# Substitutions in a minibinder against a HicB-like antitoxin

The target was a bacterial protein containing a HicB-like antitoxin domain, and the sequence used may cover only that domain. Its binding site spanned strands, helices and loops, with a mix of nonpolar, polar and acidic side chains.

Target sequence: MKRYAVVLENAGTNWAAYVPDLPGCVATGDTKKETEQLIREAIQFHLEGMIEDQLPVPEPSCQVEYVEVEG

Starting minibinder, 93 residues: SYSTAKKALLDGLAMLIVAKKLIEERGIESEEQRELYEAVKKMIEEIEANINNAELFQEYFKAAPKLMRKFNQHYEMTQEDRKEGVRIAVALN

Modelled complex:
Amino acid sequence: MKRYAVVLENAGTNWAAYVPDLPGCVATGDTKKETEQLIREAIQFHLEGMIEDQLPVPEPSCQVEYVEVEG
Amino acid sequence: SYSTAKKALLDGLAMLIVAKKLIEERGIESEEQRELYEAVKKMIEEIEANINNAELFQEYFKAAPKLMRKFNQHYEMTQEDRKEGVRIAVALN
């Protein structure tokens, strides 16, 4: 089981997600929950495609942190 | 479903648009890169022309990500490039 960081973005009218370690792996959805499901499926599809193409699968390397700052 | 498949195809289209821009900005140094550029341009046109034709979704559903994987063998996307792809995908959907 591998853990890829996912960035979720609220675009106002919809949601989007991308995966820093997987260039080209994106998903959009109407809600946050839908987008979380879609990016999970997109990751699996992307990894399966890399395996089928006999390409090296990038290892998870990116992390996301929340940093508190004074506002 | 039709709606879900169309979203996935439009997301793939957004990434191909970014790929085309990056190839044009960074240049073509090999015949393989030239073939990639022509293939990316052609697939963008085909997807745009056929986005409402569900019969053709399966043809492009796998082909667009495969072309993006080939792109990533030749060109590197920065985090800003990924964010540009997200912005385009949001606008298309």

All structures and outcomes here were computed predictions, not measurements. Each variant made one substitution in the best design so far and was compared with it, and only predicted improvements were kept.

## K to R at position 66

Basically, K to R at position 66 left predicted binding about where it was. The lysine, in the binder's third helix, formed a salt bridge with target D53, and arginine did the same. Either positive side chain seemed to serve, and K66 stayed.

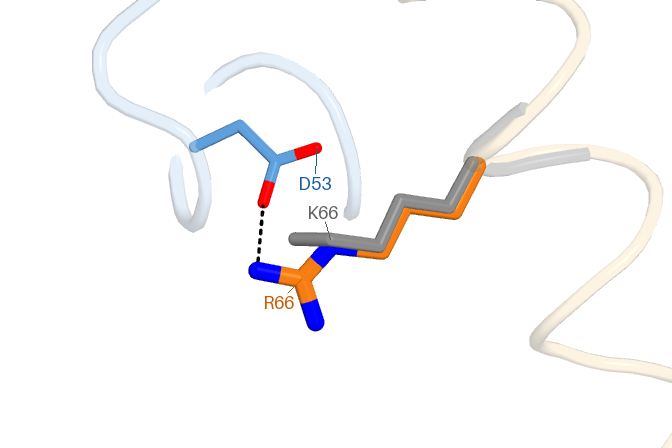
K to R at position 66 beside target D53, with the old side chain gray, the new one orange and target residues blue. Only one of the repeated predictions is pictured each time, with dashes for its possible hydrogen bonds; the discussion ignores those that don't recur across predictions.

## P to D at position 65

For P to D at position 65, the prediction was improved binding. Proline, also in the third helix, rested against target F45. Aspartate kept that contact and added packing and a hydrogen bond with target H46. Nearby, binder R69 gained contact with H46 and a hydrogen bond to the backbone of target G49.

The new bonds probably helped, as may the removal of a proline, which lacks the backbone NH that helices rely on. This variant became the best design so far.

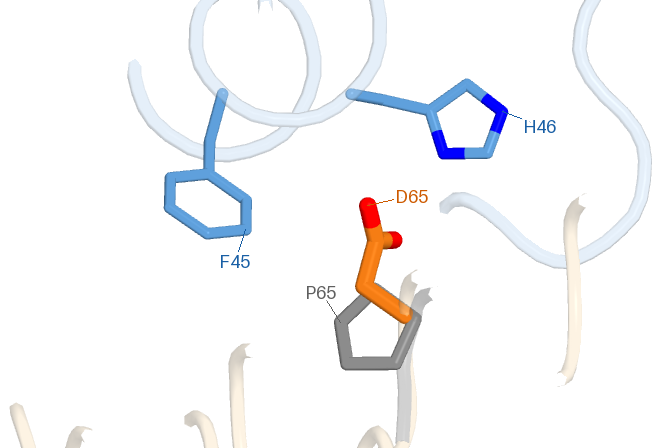
P to D at position 65, with target F45 and H46.

## D to K at position 11

The variant with D to K at position 11 had far weaker predicted binding than the best design so far. From the first helix, aspartate lay against target A27 and T28 and hydrogen-bonded to both the side chain and the backbone of T28.

The lysine variant could not be placed reliably on the target, so its contacts were unknown. A long, positive side chain presumably could not replace a short hydrogen-bond acceptor.

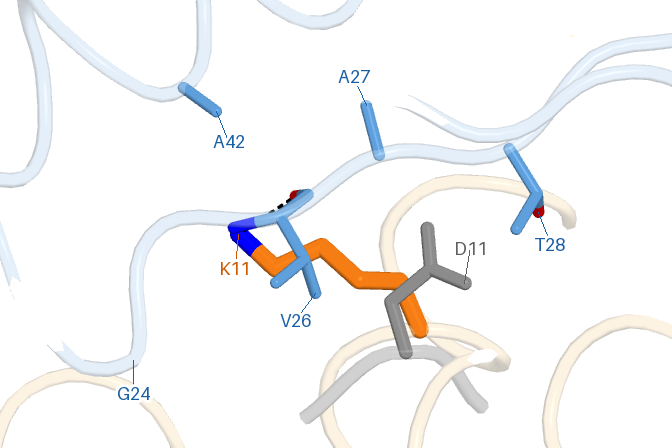
D to K at position 11, with target V26, A27 and T28.

## R to L at position 69

With R to L at position 69, the target was expected to be held about as tightly. Leucine preserved this third-helix position's packing against target H46, G49, M50 and L55, but lost arginine's salt bridge to D53 and hydrogen bond to the G49 backbone.

Packing may have been the main job here, or a new salt bridge between binder K66 and target E52 may have compensated. R69 remained.

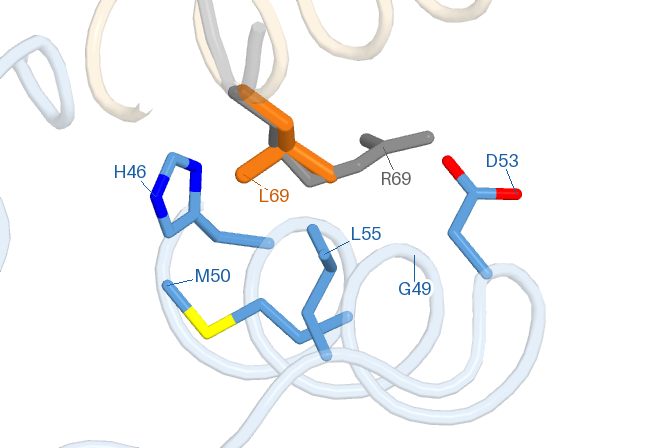
R to L at position 69, with target H46, G49, M50, D53 and L55.

## F to I at position 61

F to I at position 61 pushed predicted binding upward. Both side chains met target F45 from the third helix, so the contacts did not explain the gain. The smaller, branched isoleucine may simply have fitted better against the ring. I61 joined D65 in the best design so far.

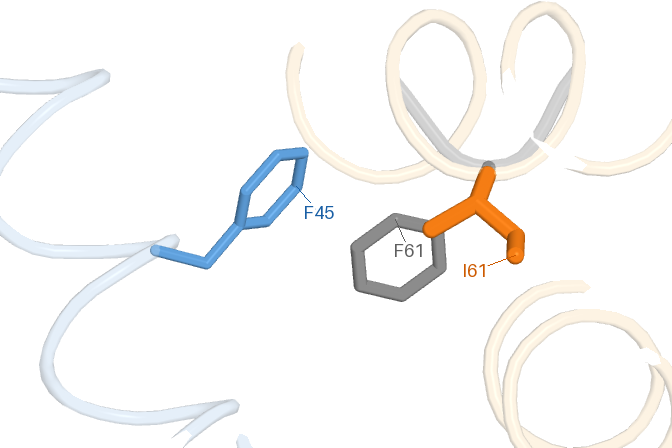
F to I at position 61, with target F45.

## V to F at position 90

The computed result for V to F at position 90 was impaired binding. Valine, in the fourth helix, touched target A11, while phenylalanine also reached E9, N14, W15 and A16. A wider footprint need not be a better fit, and the ring may have crowded this partly polar surface.

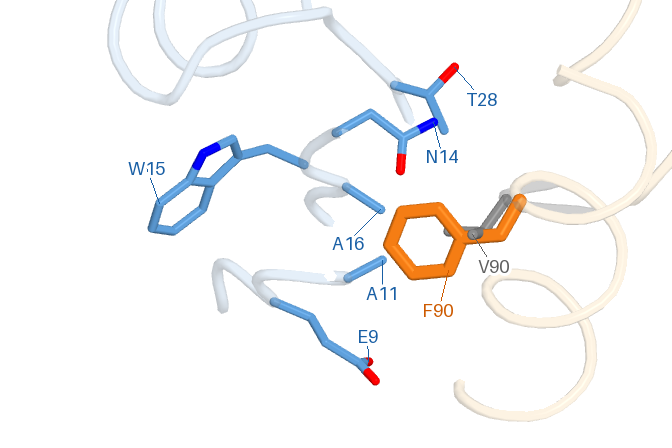
V to F at position 90, with target E9, A11, N14, W15 and A16.

## D to Q at position 65

Modelled binding for D to Q at position 65 was weaker than that of the best design so far. Glutamine still touched target F45 but gave up the packing and hydrogen bond with H46, and binder R69 lost its H46 contact too. Polarity alone was apparently not enough: aspartate's shorter reach or negative charge seemed to suit the histidine.

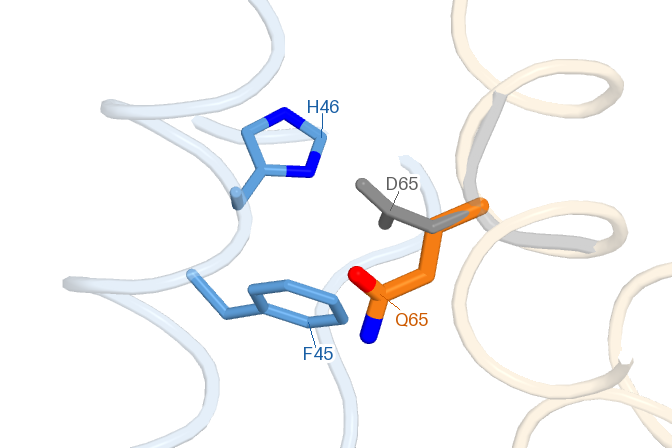
D to Q at position 65, with target F45 and H46.

## K to Y at position 7

Adopting K to Y at position 7 was predicted to loosen the hold on the target greatly. Lysine, in the first helix, touched target G29 and formed salt bridges with D30 and E34. Tyrosine contacted G29 and D30 and hydrogen-bonded to D30, but the salt bridges were gone. A neutral hydroxyl was probably a poor replacement for a positive charge beside these acids.

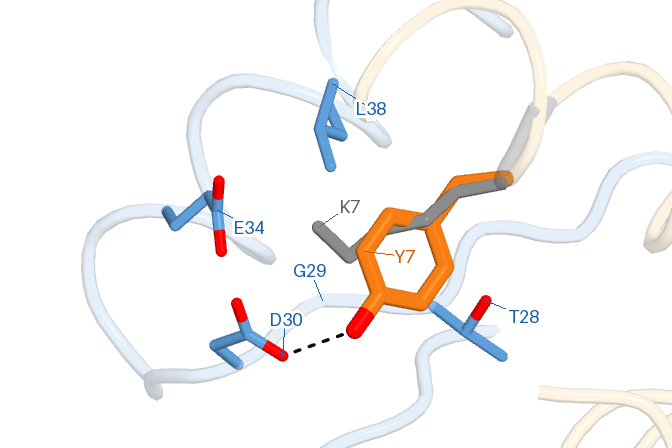
K to Y at position 7, with target G29, D30 and E34.

## R to W at position 82

R to W at position 82 drove predicted binding sharply downward. Arginine, in the fourth helix, lay against target Y18, P20 and P23 and hydrogen-bonded to the P20 backbone. Tryptophan touched Y18, V19 and P20, losing that bond and the P23 contact.

Binder N72 and M77 also lost their packing against P23, and binder D65 its packing against target H46. The rigid ring may have displaced the binder from this loop.

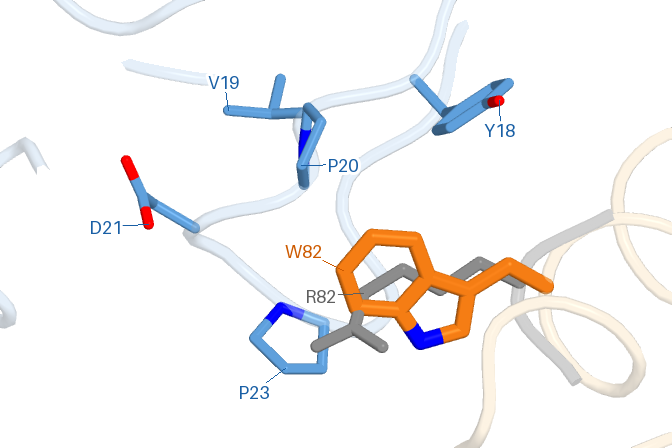
R to W at position 82, with target Y18, V19, P20 and P23.

## D to W at position 65

For D to W at position 65, the prediction was severely impaired binding. Tryptophan kept contact with target F45 and H46 and reached G24, but lacked aspartate's hydrogen bond. Binder R69, N72 and R82 lost packing against target H46, P23 and Y18, respectively, suggesting that the bulk disturbed the wider interface.

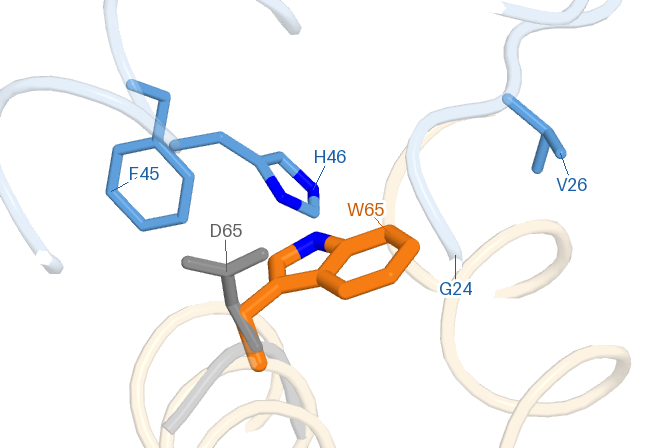
D to W at position 65, with target G24, F45 and H46.

## M to F at position 15

The variant with M to F at position 15 was predicted to bind far more weakly than the best design so far. Both side chains met target G24 and V26 from the first helix.

Elsewhere, binder D65 and R69 lost packing against target H46, and binder N72 against target P23, although hydrogen bonds to target Y18 and N14 appeared. A stiff ring may have shifted the binder where flexible methionine could adapt.

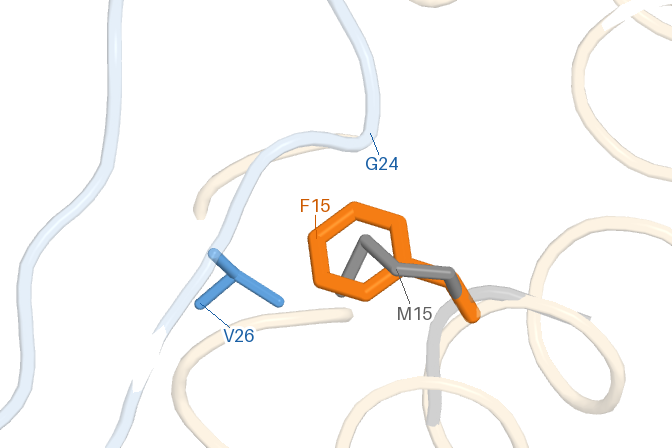
M to F at position 15, with target G24 and V26.

## V to Y at position 86

With V to Y at position 86, the expected hold on the target was much weaker. Valine, in the fourth helix, sat against target Y18. Tyrosine added contacts with target E9 and A16, including a hydrogen bond to E9, but binder R69 and Q73 lost touch with target H46 and L55, respectively. Making room for the ring probably cost more than it gained.

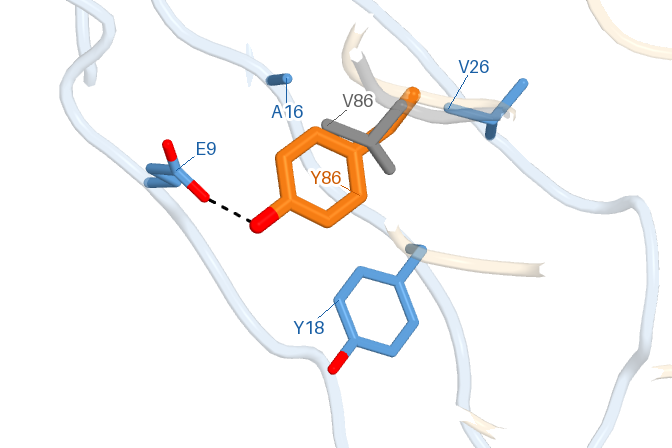
V to Y at position 86, with target E9, A16 and Y18.

## M to Y at position 15

M to Y at position 15 sent modelled binding steeply downward. Tyrosine touched target G24 and V26 as methionine had, yet binder D65 and R69 again lost packing against target H46, and binder Q73 parted from target L55. The resemblance to the phenylalanine result pointed to the ring, more than the hydroxyl, as the likely problem.

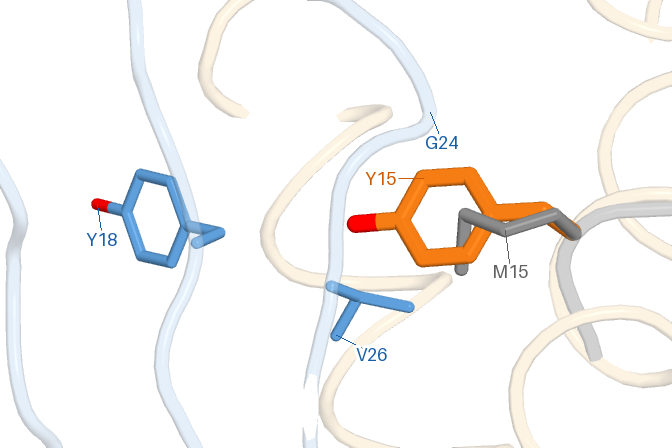
M to Y at position 15, with target Y18, G24 and V26.

## M to L at position 77

The computed outcome of M to L at position 77 was reduced binding. Either side chain in this binder loop contacted target P23, but with leucine, binder Q73 lost contact with target L55 and binder R82 with target Y18. Leucine's shorter, branched shape may have changed how the neighboring residues sat.

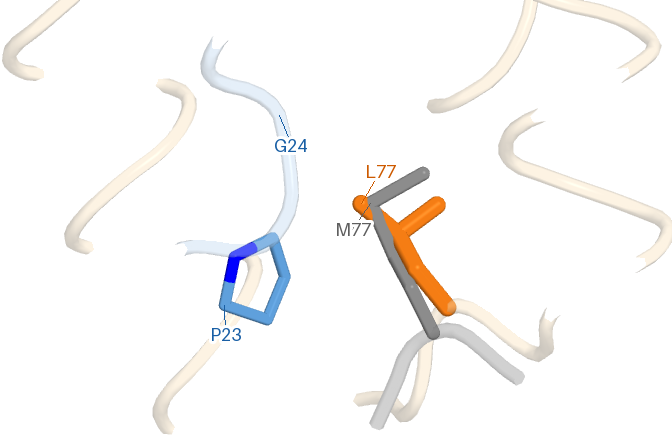
M to L at position 77, with target P23 and G24.

## V to N at position 90

Predicted binding for V to N at position 90 fell far below that of the best design so far. Asparagine traded valine's packing against target A11 for a hydrogen bond to target N14, and binder D11 lost contact with target V26. Together with the phenylalanine variant, this suggested a preference for a side chain both compact and nonpolar.

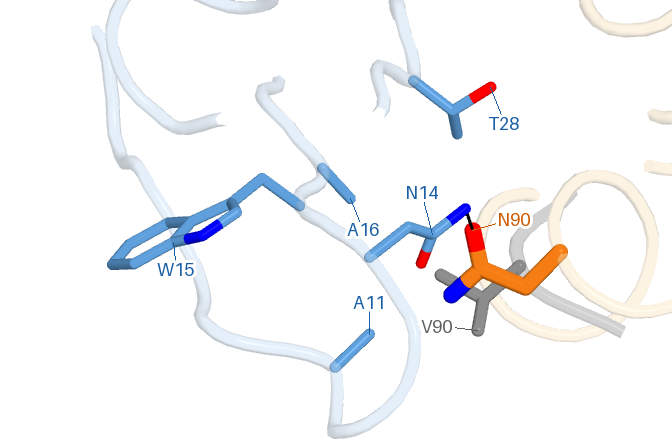
V to N at position 90, with target A11, N14 and A16.

## R to Q at position 82

Adopting R to Q at position 82 was predicted to tighten the hold on the target. Glutamine stayed against target Y18 and P23 but gave up arginine's packing and hydrogen bond with P20. Binder T4 gained contact with target L38, while binder N72 lost its packing against P23.

These contacts did not clearly explain the gain. The P20 bond appeared dispensable, and a smaller, flexible side chain may have settled where tryptophan could not. The substitution was kept.

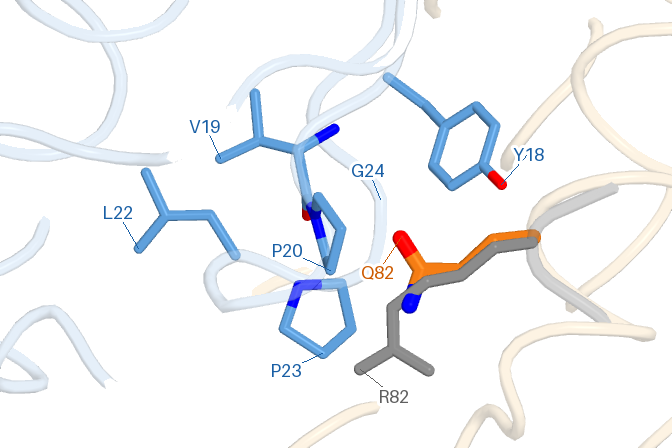
R to Q at position 82, with target Y18, P20 and P23.

## The final design

The best design overall combined P to D at position 65, F to I at position 61 and R to Q at position 82. Its predicted binding was far better than that of the starting design, and its interface was modelled with confidence.

Final sequence: SYSTAKKALLDGLAMLIVAKKLIEERGIESEEQRELYEAVKKMIEEIEANINNAELFQEYIKAADKLMRKFNQHYEMTQEDQKEGVRIAVALN

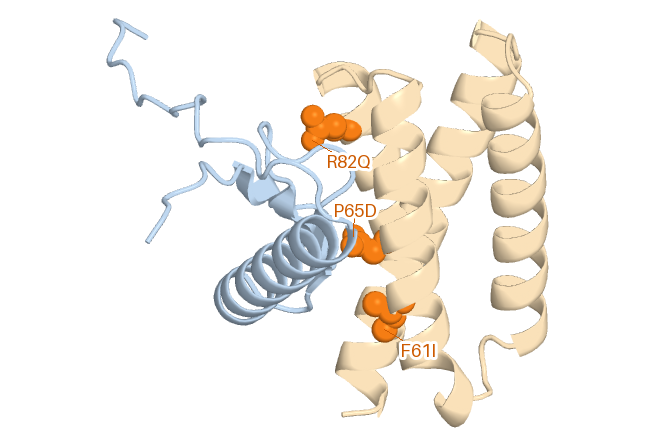
The final complex, with the target pale blue, the binder pale orange and the side chains that differ from the start as orange spheres.

## What this target wants from a binder

The predictions favored matched polar partners: a positive K7 beside target D30 and E34, and short, acidic D11 and D65 hydrogen-bonding to target T28 and H46, respectively. The region around target D53 was more forgiving, accepting lysine or arginine at binder position 66 and arginine or leucine at 69.

For packing, they favored compact or flexible side chains: I61 against target F45, M15 against target G24 and V26, M77 against target P23, Q82 against target Y18 and P23, V86 against target Y18, and V90 against target A11.

They disfavored reversing the charge at binder position 11, glutamine or proline at 65, leucine at 77 and asparagine at 90. Most consistently, they disfavored aromatic rings at positions 7, 15, 65, 82, 86 and 90, even where the ring touched more of the target.